# Substitutions in a minibinder against UPF0235 protein A2W26_06695

The target was the bacterial UPF0235 protein A2W26_06695.

Target sequence: MCVGVRVSPSSSRVEVRGPYGERLKVALSAPPEDNRANHQLEEVLAEWLDVGREQVGVQAGHASRDKVVAFTGIDQAELRTRLERLLRERQERTGAR

Starting binder sequence: QSPYEIIIDLIKAKDQKALDVITDYFFDYMEKKASSKKSIKLVKKARKRIKKLLKKVTDAAYEEAHEVLIDFMFGHMAAEEEAAQ

All structures and effects on binding described here were computed by a structure prediction model, and none was measured in a laboratory.

## E81Y

The first mutant put tyrosine in place of the binder's E81, a helix 4 glutamate that only grazed target A63. Computed binding went down sharply from the starting design, which served as the reference until a mutant bettered it. The model could not place this binder with confidence. So faint an original contact did not explain the drop, although the bulky ring may have been hard to accommodate.

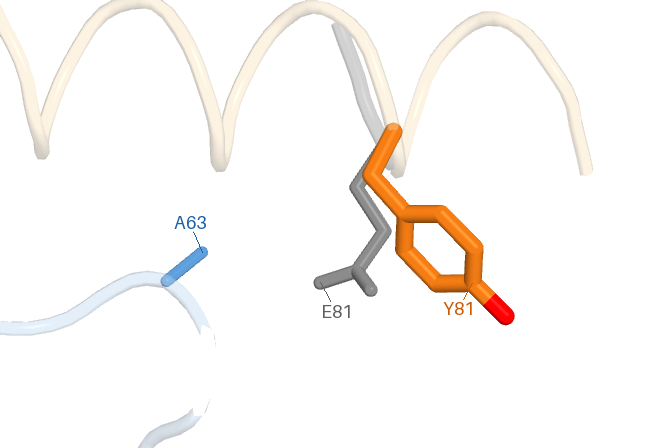
E81Y, overlaid on the reference pose near target A63, with the old side chain in gray, the new one in orange and the target in blue. Throughout, dashed lines are the polar contacts of just the one model drawn; the description keeps to bonds found in a majority of the models.

## I8L

In the binder's helix 1, I8 lay just within reach of target S10 and was exchanged for its isomer leucine. The mutant scored far below the reference and was dropped. No reliable binding position emerged. The marginal contact offered little explanation, but moving the side chain's branch point may have disturbed packing within the binder.

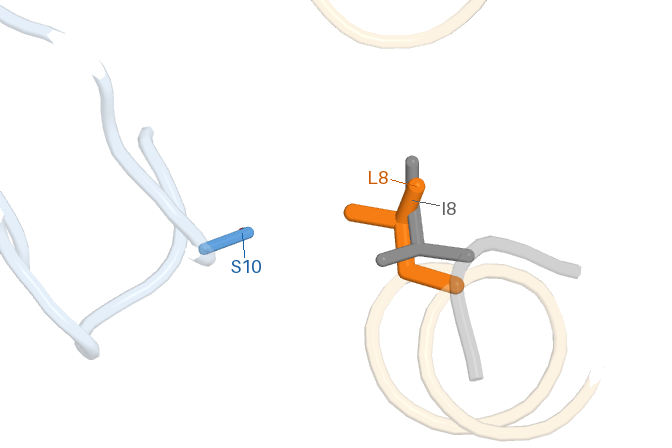
The binder's I8L substitution beside target S10.

## H66Q + I70V

Two substitutions came together in the binder's helix 4, where H66 brushed target P9 and S10, and I70 rested against target P9 and R65. By the model, this mutant was more likely to bind, and it became the reference.

Q66 made no consistent contact with the target, while the smaller V70 kept the partners of the isoleucine. Elsewhere, binder Y4 stopped packing against target S10, and binder F74 lost target V7. These contacts did not explain the gain, and this mutant alone could not show which substitution was responsible.

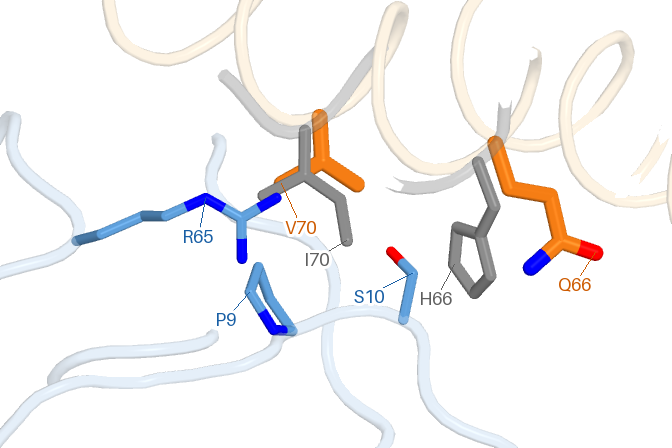
H66Q + I70V in the binder, with target P9, S10 and R65.

## V70I

The binder's V70, lying against target P9 and R65, was returned to isoleucine while Q66 stayed. Computed binding went up, making this the new reference. I70 touched the same target residues, and its extra carbon probably filled the space beside them more fully.

The binder now differed from the start only by H66Q, so the combined predicted gain of these two steps could be assigned to that substitution. Its effect may have been indirect, since Q66 had no lasting target contact.

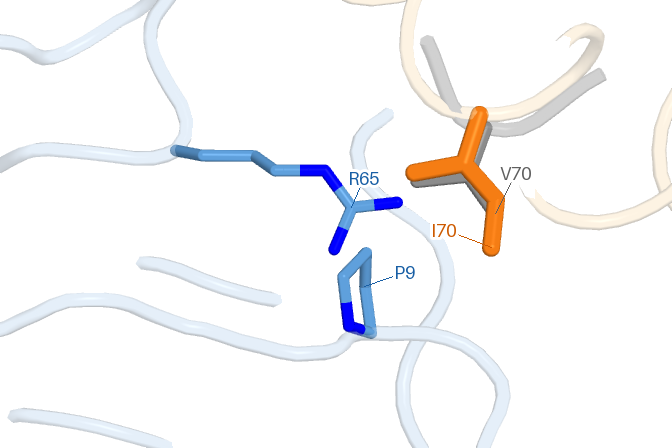
V70I in the binder, next to target P9 and R65.

## K12S

Serine replaced K12, a lysine in the binder's helix 1 that hydrogen-bonded to the backbone of target S10. The substitution was predicted to be very harmful and was not kept. S12 had no stable contact with the target, and the hydrogen bond from binder S2 to target E33 also disappeared. Serine can donate a hydrogen bond, but it was probably too short to reach the target backbone from here.

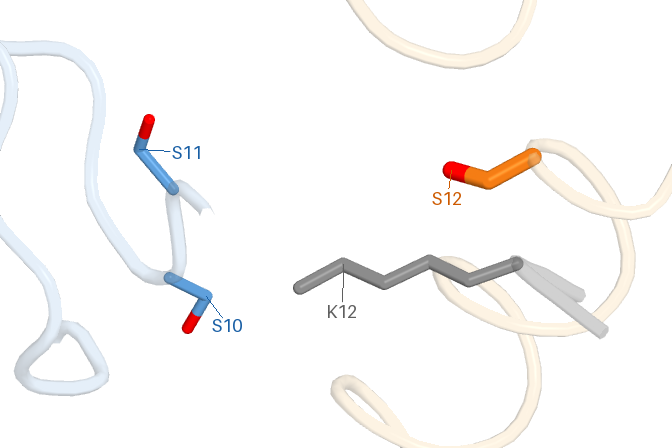
The binder's K12S substitution, with target S10 and S11.

## E67M

E67, on the binder's helix 4, formed a salt bridge with target R65 before being changed to methionine. This mutant was far less likely to bind, by the model, and the reference stood. Its placement on the target was uncertain. Methionine offers similar length without a charge, so losing the attraction to the arginine was the likely cause.

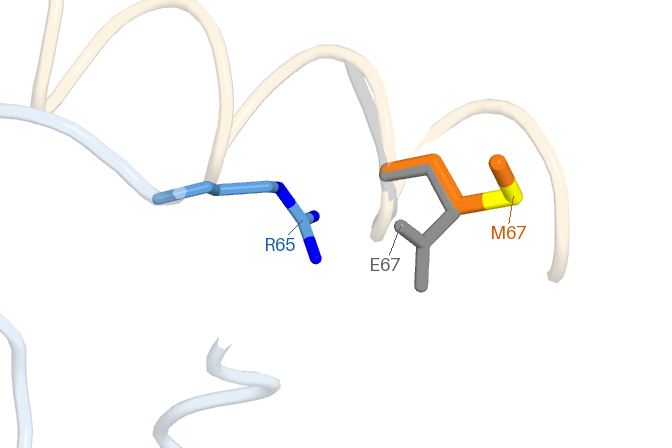
E67M in the binder, overlaid on the reference pose beside target R65.

## Y4D

Aspartate took the place of Y4 in the binder's helix 1. The tyrosine had hydrogen-bonded to target S10 and lain across the target loop of P31, P32 and E33. Computed binding fell steeply, so Y4 was retained. The model found no convincing arrangement of the complex. Aspartate probably failed to cover the prolines as a broad ring could, and it may also have been repelled by target E33.

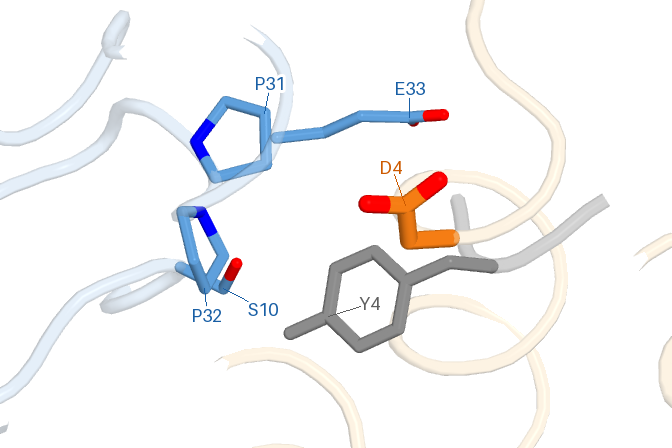
The binder's Y4D substitution, with target S10, P31, P32 and E33.

## I70L + F74W

This mutant changed neighboring turns of the binder's helix 4. I70 had contacted target P9 and R65, and F74 had nestled among target P9, P32, A63, S64 and R65. The pair scored far below the reference, and neither substitution was carried forward.

The binder shifted on the target. L70 added contacts with target V7 and S8, while W74 left target P9 and reached target A37 and K67. Binder S2 and Y4 lost their hydrogen bonds, and binder K12 came near the similarly charged target R17. The larger ring or the differently branched leucine may have pushed the binder out of register, but their effects could not be separated here.

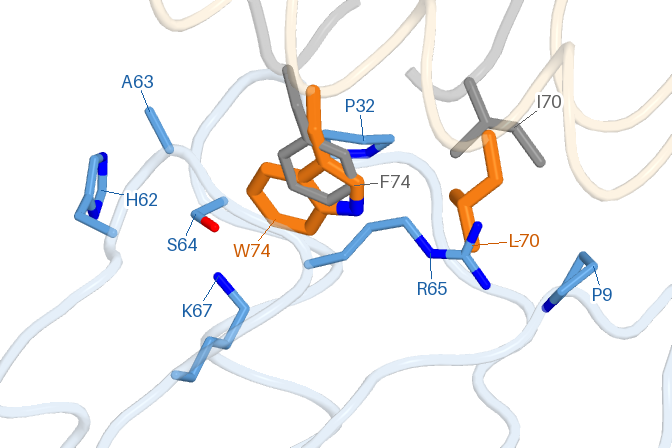
I70L + F74W in the binder, with target P9, P32, H62, A63, S64, R65 and K67.

## F74Y

A change to tyrosine added a hydroxyl to the binder's F74, the ring set among target P9, P32, A63, S64 and R65. The substitution was predicted to be helpful, and the mutant, carrying H66Q + F74Y, became the reference.

Y74 kept the same partners, while binder M73 lost its contact with target P32. No new hydrogen bond appeared, so the contacts left the gain unexplained. Possibly a ring with a polar tip better suited these loops, which offer backbone groups as well as nonpolar surface.

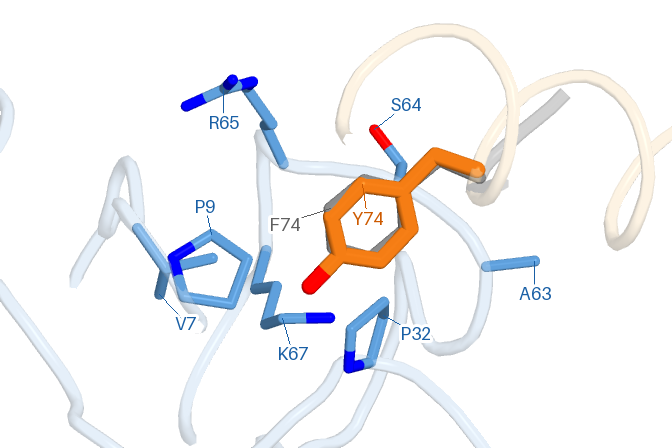
The binder's F74Y substitution among target V7, P9, P32, A63, S64, R65 and K67.

## S2L + Y74R

Leucine replaced S2, which hydrogen-bonded to target E33 from the binder's N-terminal loop, and arginine replaced binder Y74, which sat against target P9, P32 and A63 through R65. Computed binding went far down, and both were discarded. The model gave no dependable placement. Leucine's side chain cannot make the serine's hydrogen bond, and arginine would bring a positive charge near target R65, so either or both could have been responsible.

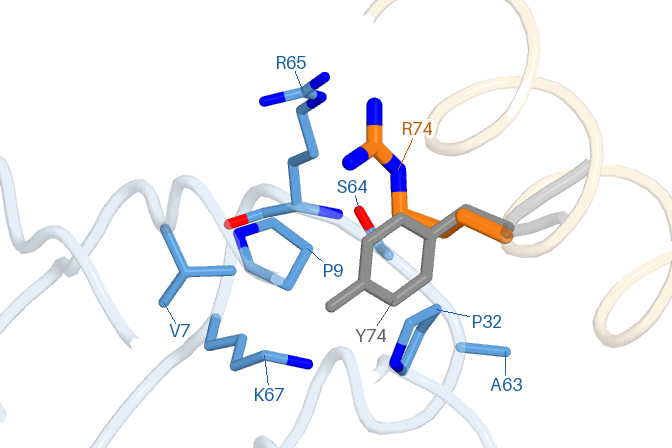
Y74R in the binder, overlaid on the reference pose with target V7, P9, P32, A63, S64, R65 and K67.

## I70L

Leucine was next tried alone at the binder's I70, which pressed against target P9 and R65. By the model, the mutant was much less likely to bind, and isoleucine stayed. L70 touched the same residues, so no lost partner accounted for the drop. Shape may have mattered, because isoleucine and valine both branch closer to the backbone than leucine does. The result also meant that the earlier loss with I70L + F74W could not be pinned on tryptophan.

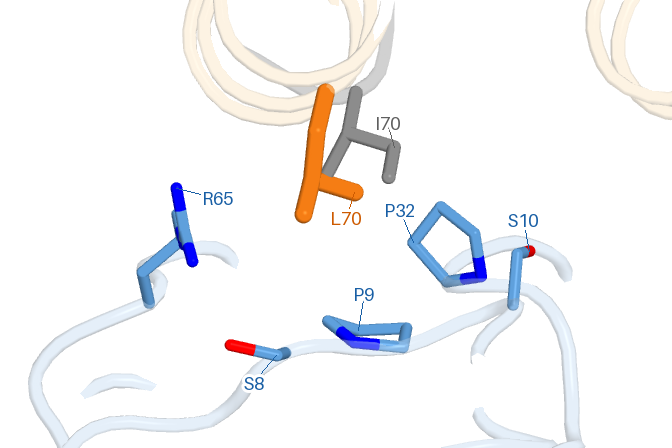
The binder's I70L substitution, with target S8, P9, S10, P32 and R65.

## Y74N

The binder's Y74, spanning target P9, P32 and the loop from A63 to R65, became asparagine. The mutant scored far below the reference and was set aside. Its position on the target could not be established. A small amide probably lacked the flat nonpolar surface needed to bridge these loops.

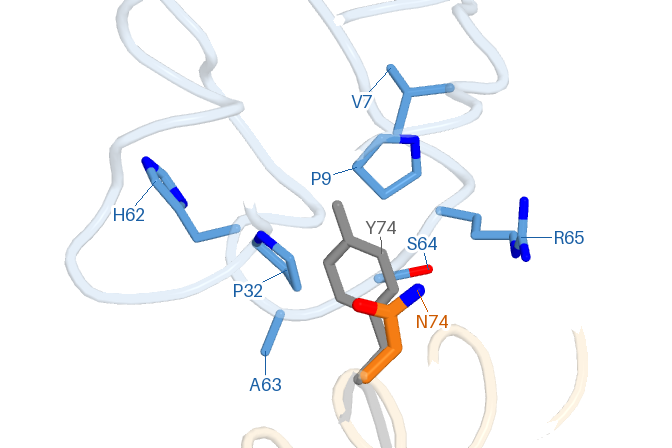
Y74N in the binder, overlaid on the reference pose with target V7, P9, P32, H62, A63, S64 and R65.

## E5N

Asparagine was substituted for E5 in the binder's helix 1. This glutamate leaned on target P31 and formed a salt bridge with target R36, while also lying near the negative target E33. The change was predicted to be strongly harmful and was rejected. N5 only skimmed target P31, although binder Y4 regained its packing against target S10. The lost salt bridge and packing apparently outweighed any relief from charge repulsion.

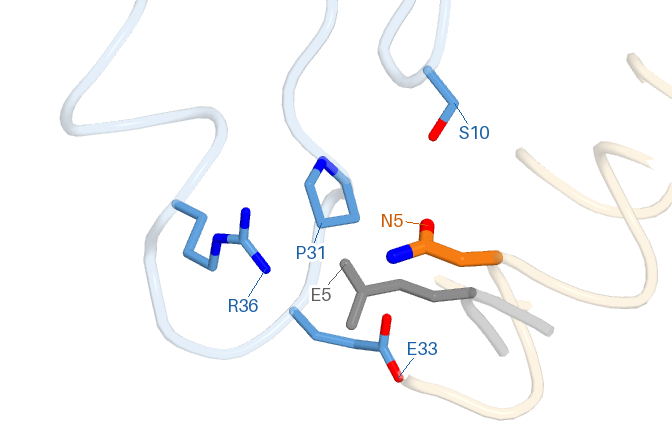
The binder's E5N substitution, with target S10, P31, E33 and R36.

## E5A

The same binder glutamate, partner to target P31 and R36, was trimmed to alanine. Computed binding went down, though less steeply than with asparagine, and E5 remained. A5 held no regular contact with the target, again suggesting that the glutamate's reach and charge were useful. Alanine favors helices much more than asparagine does, which may explain the smaller penalty.

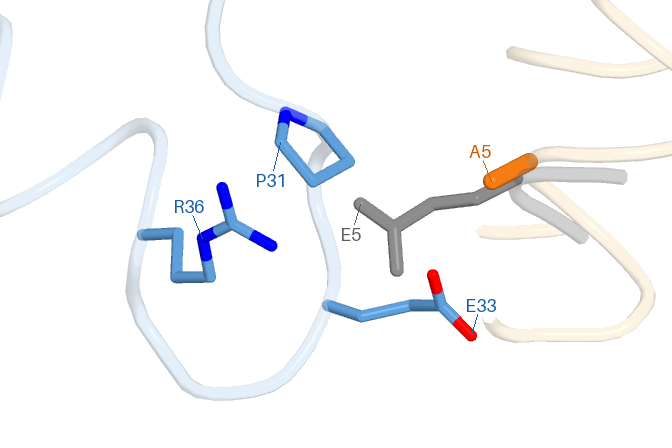
E5A in the binder, near target P31, E33 and R36.

## D71Q

On the binder's helix 4, D71 joined E67 in salt-bridging to target R65, and this mutant changed the aspartate to glutamine. It scored below the reference and was not adopted. Q71 made only glancing contact with the arginine. A neutral amide presumably could not replace the ionic attraction, although the remaining binder E67 may have cushioned the loss.

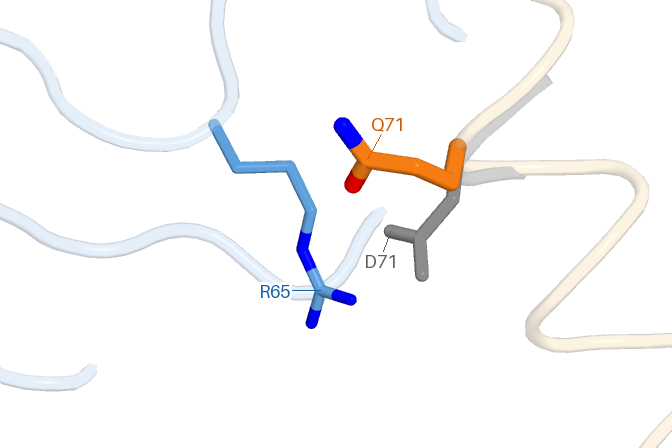
The binder's D71Q substitution beside target R65.

## M77V

Valine replaced M77, which extended from the binder's helix 4 onto target P32 and A63. The model rated this mutant far less likely to bind, leaving the reference unchanged. V77 kept target A63 but lost target P32, which binder M73 now touched again. The short, branched valine probably could not span both loops as the flexible methionine had, and it is also less suited to a helix.

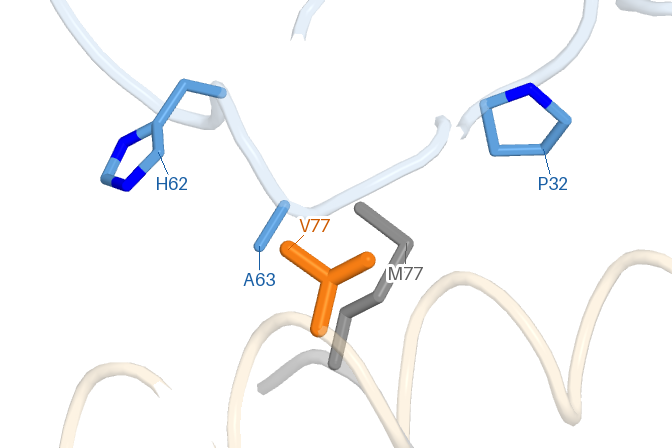
M77V in the binder, with target P32, H62 and A63.

## K12Q

The binder's K12, hydrogen-bonded to the backbone of target S10, was this time changed to glutamine. The substitution was predicted to be harmless, scoring about level with the reference, which kept its lysine. Q12 also hydrogen-bonded to that backbone. Together with K12S, this suggested that the position needed a polar side chain of sufficient length and could do without a positive charge.

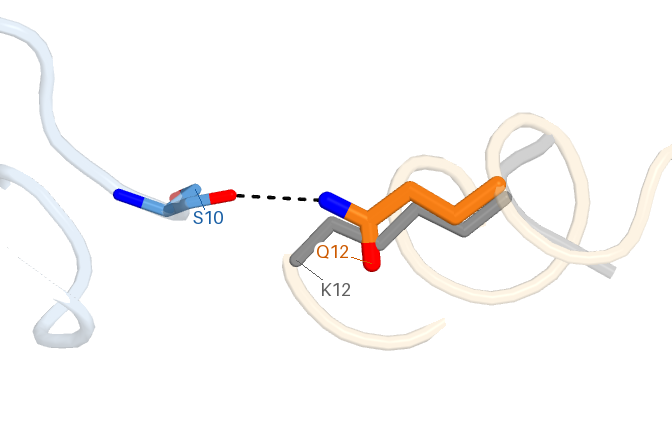
The binder's K12Q substitution next to target S10.

## Y74E

Glutamate was placed at the binder's Y74, whose ring had contacted target P9, P32, A63, S64 and R65. Computed binding dropped a long way, and tyrosine was retained. The model did not settle on a trustworthy complex. Although an acid might in principle pair with target R65, charge seemed a poor substitute for aromatic packing against the prolines.

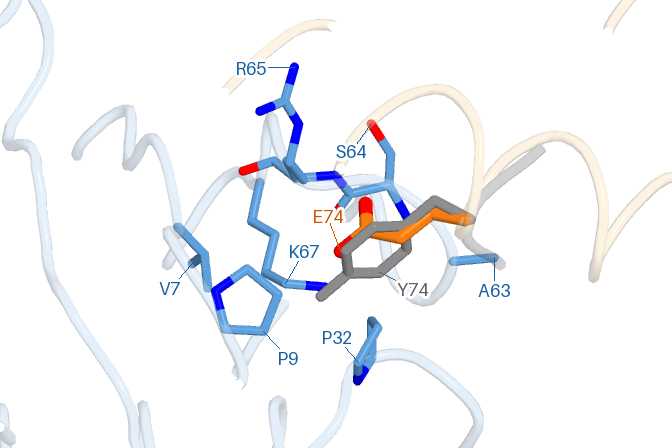
Y74E in the binder, with target V7, P9, P32, A63, S64, R65 and K67.

## S2R + M73F

Both binder residues changed in this mutant had touched target E33, S2 through a hydrogen bond from the N-terminal loop and M73 through packing from helix 4. Together the substitutions were predicted to be very harmful, and neither was kept. The placement was too uncertain to assign new contacts. Either larger side chain may have crowded the target loop, despite arginine's complementary charge, but neither was tested alone.

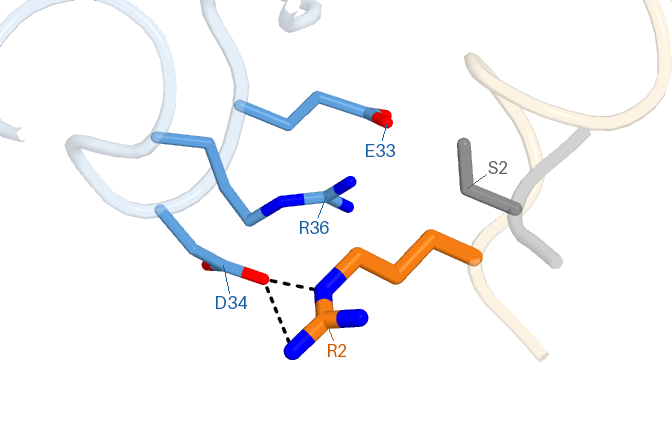
The binder's S2R substitution, with target E33, D34 and R36.

## The final design: H66Q + F74Y

The best design differed from the start by H66Q + F74Y. It scored far above the starting binder, and its interface was predicted with confidence.

Final binder sequence: QSPYEIIIDLIKAKDQKALDVITDYFFDYMEKKASSKKSIKLVKKARKRIKKLLKKVTDAAYEEAQEVLIDFMYGHMAAEEEAAQ

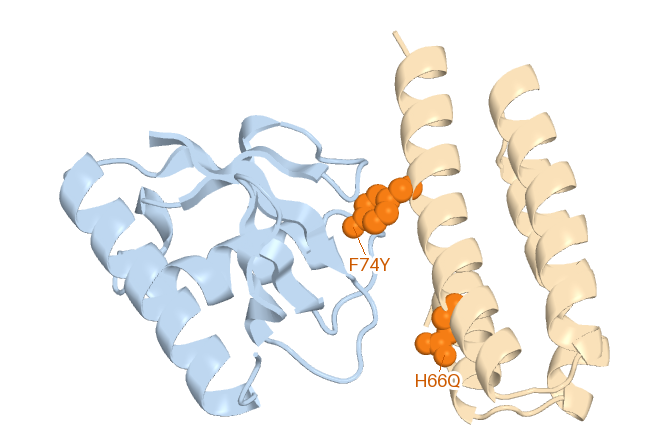
The whole final complex, with the target in pale blue, the binder in pale orange and the side chains changed by H66Q + F74Y as orange spheres.

On the binder's helix 4, the predictions favored an aromatic ring at position 74, tyrosine ahead of phenylalanine, seated among target P9, P32 and A63 through R65. Around it, they preferred isoleucine at 70 against target P9 and R65, a long methionine at 77 reaching target P32 and A63, and acidic residues at 67 and 71 to pair with target R65. Glutamine was favored over histidine at binder position 66, for reasons the contacts did not reveal.

On the binder's helix 1, they favored tyrosine at 4 over target P31 through E33, glutamate at 5 to meet target R36, and a long hydrogen-bond donor, lysine or glutamine, at 12 to reach the backbone of target S10. Binder S2 and M73 both contacted target E33, though their individual importance remained untested.

By the model, the binder changes to avoid were shortening the side chains that reached the target (Y4D, E5N, E5A, K12S, M77V), neutralizing the acids facing its arginines, and trading the ring at 74 for a nonaromatic polar residue. Even swapping isoleucine for leucine at 8 or 70, or placing tyrosine at the lightly engaged position 81, carried a large predicted cost.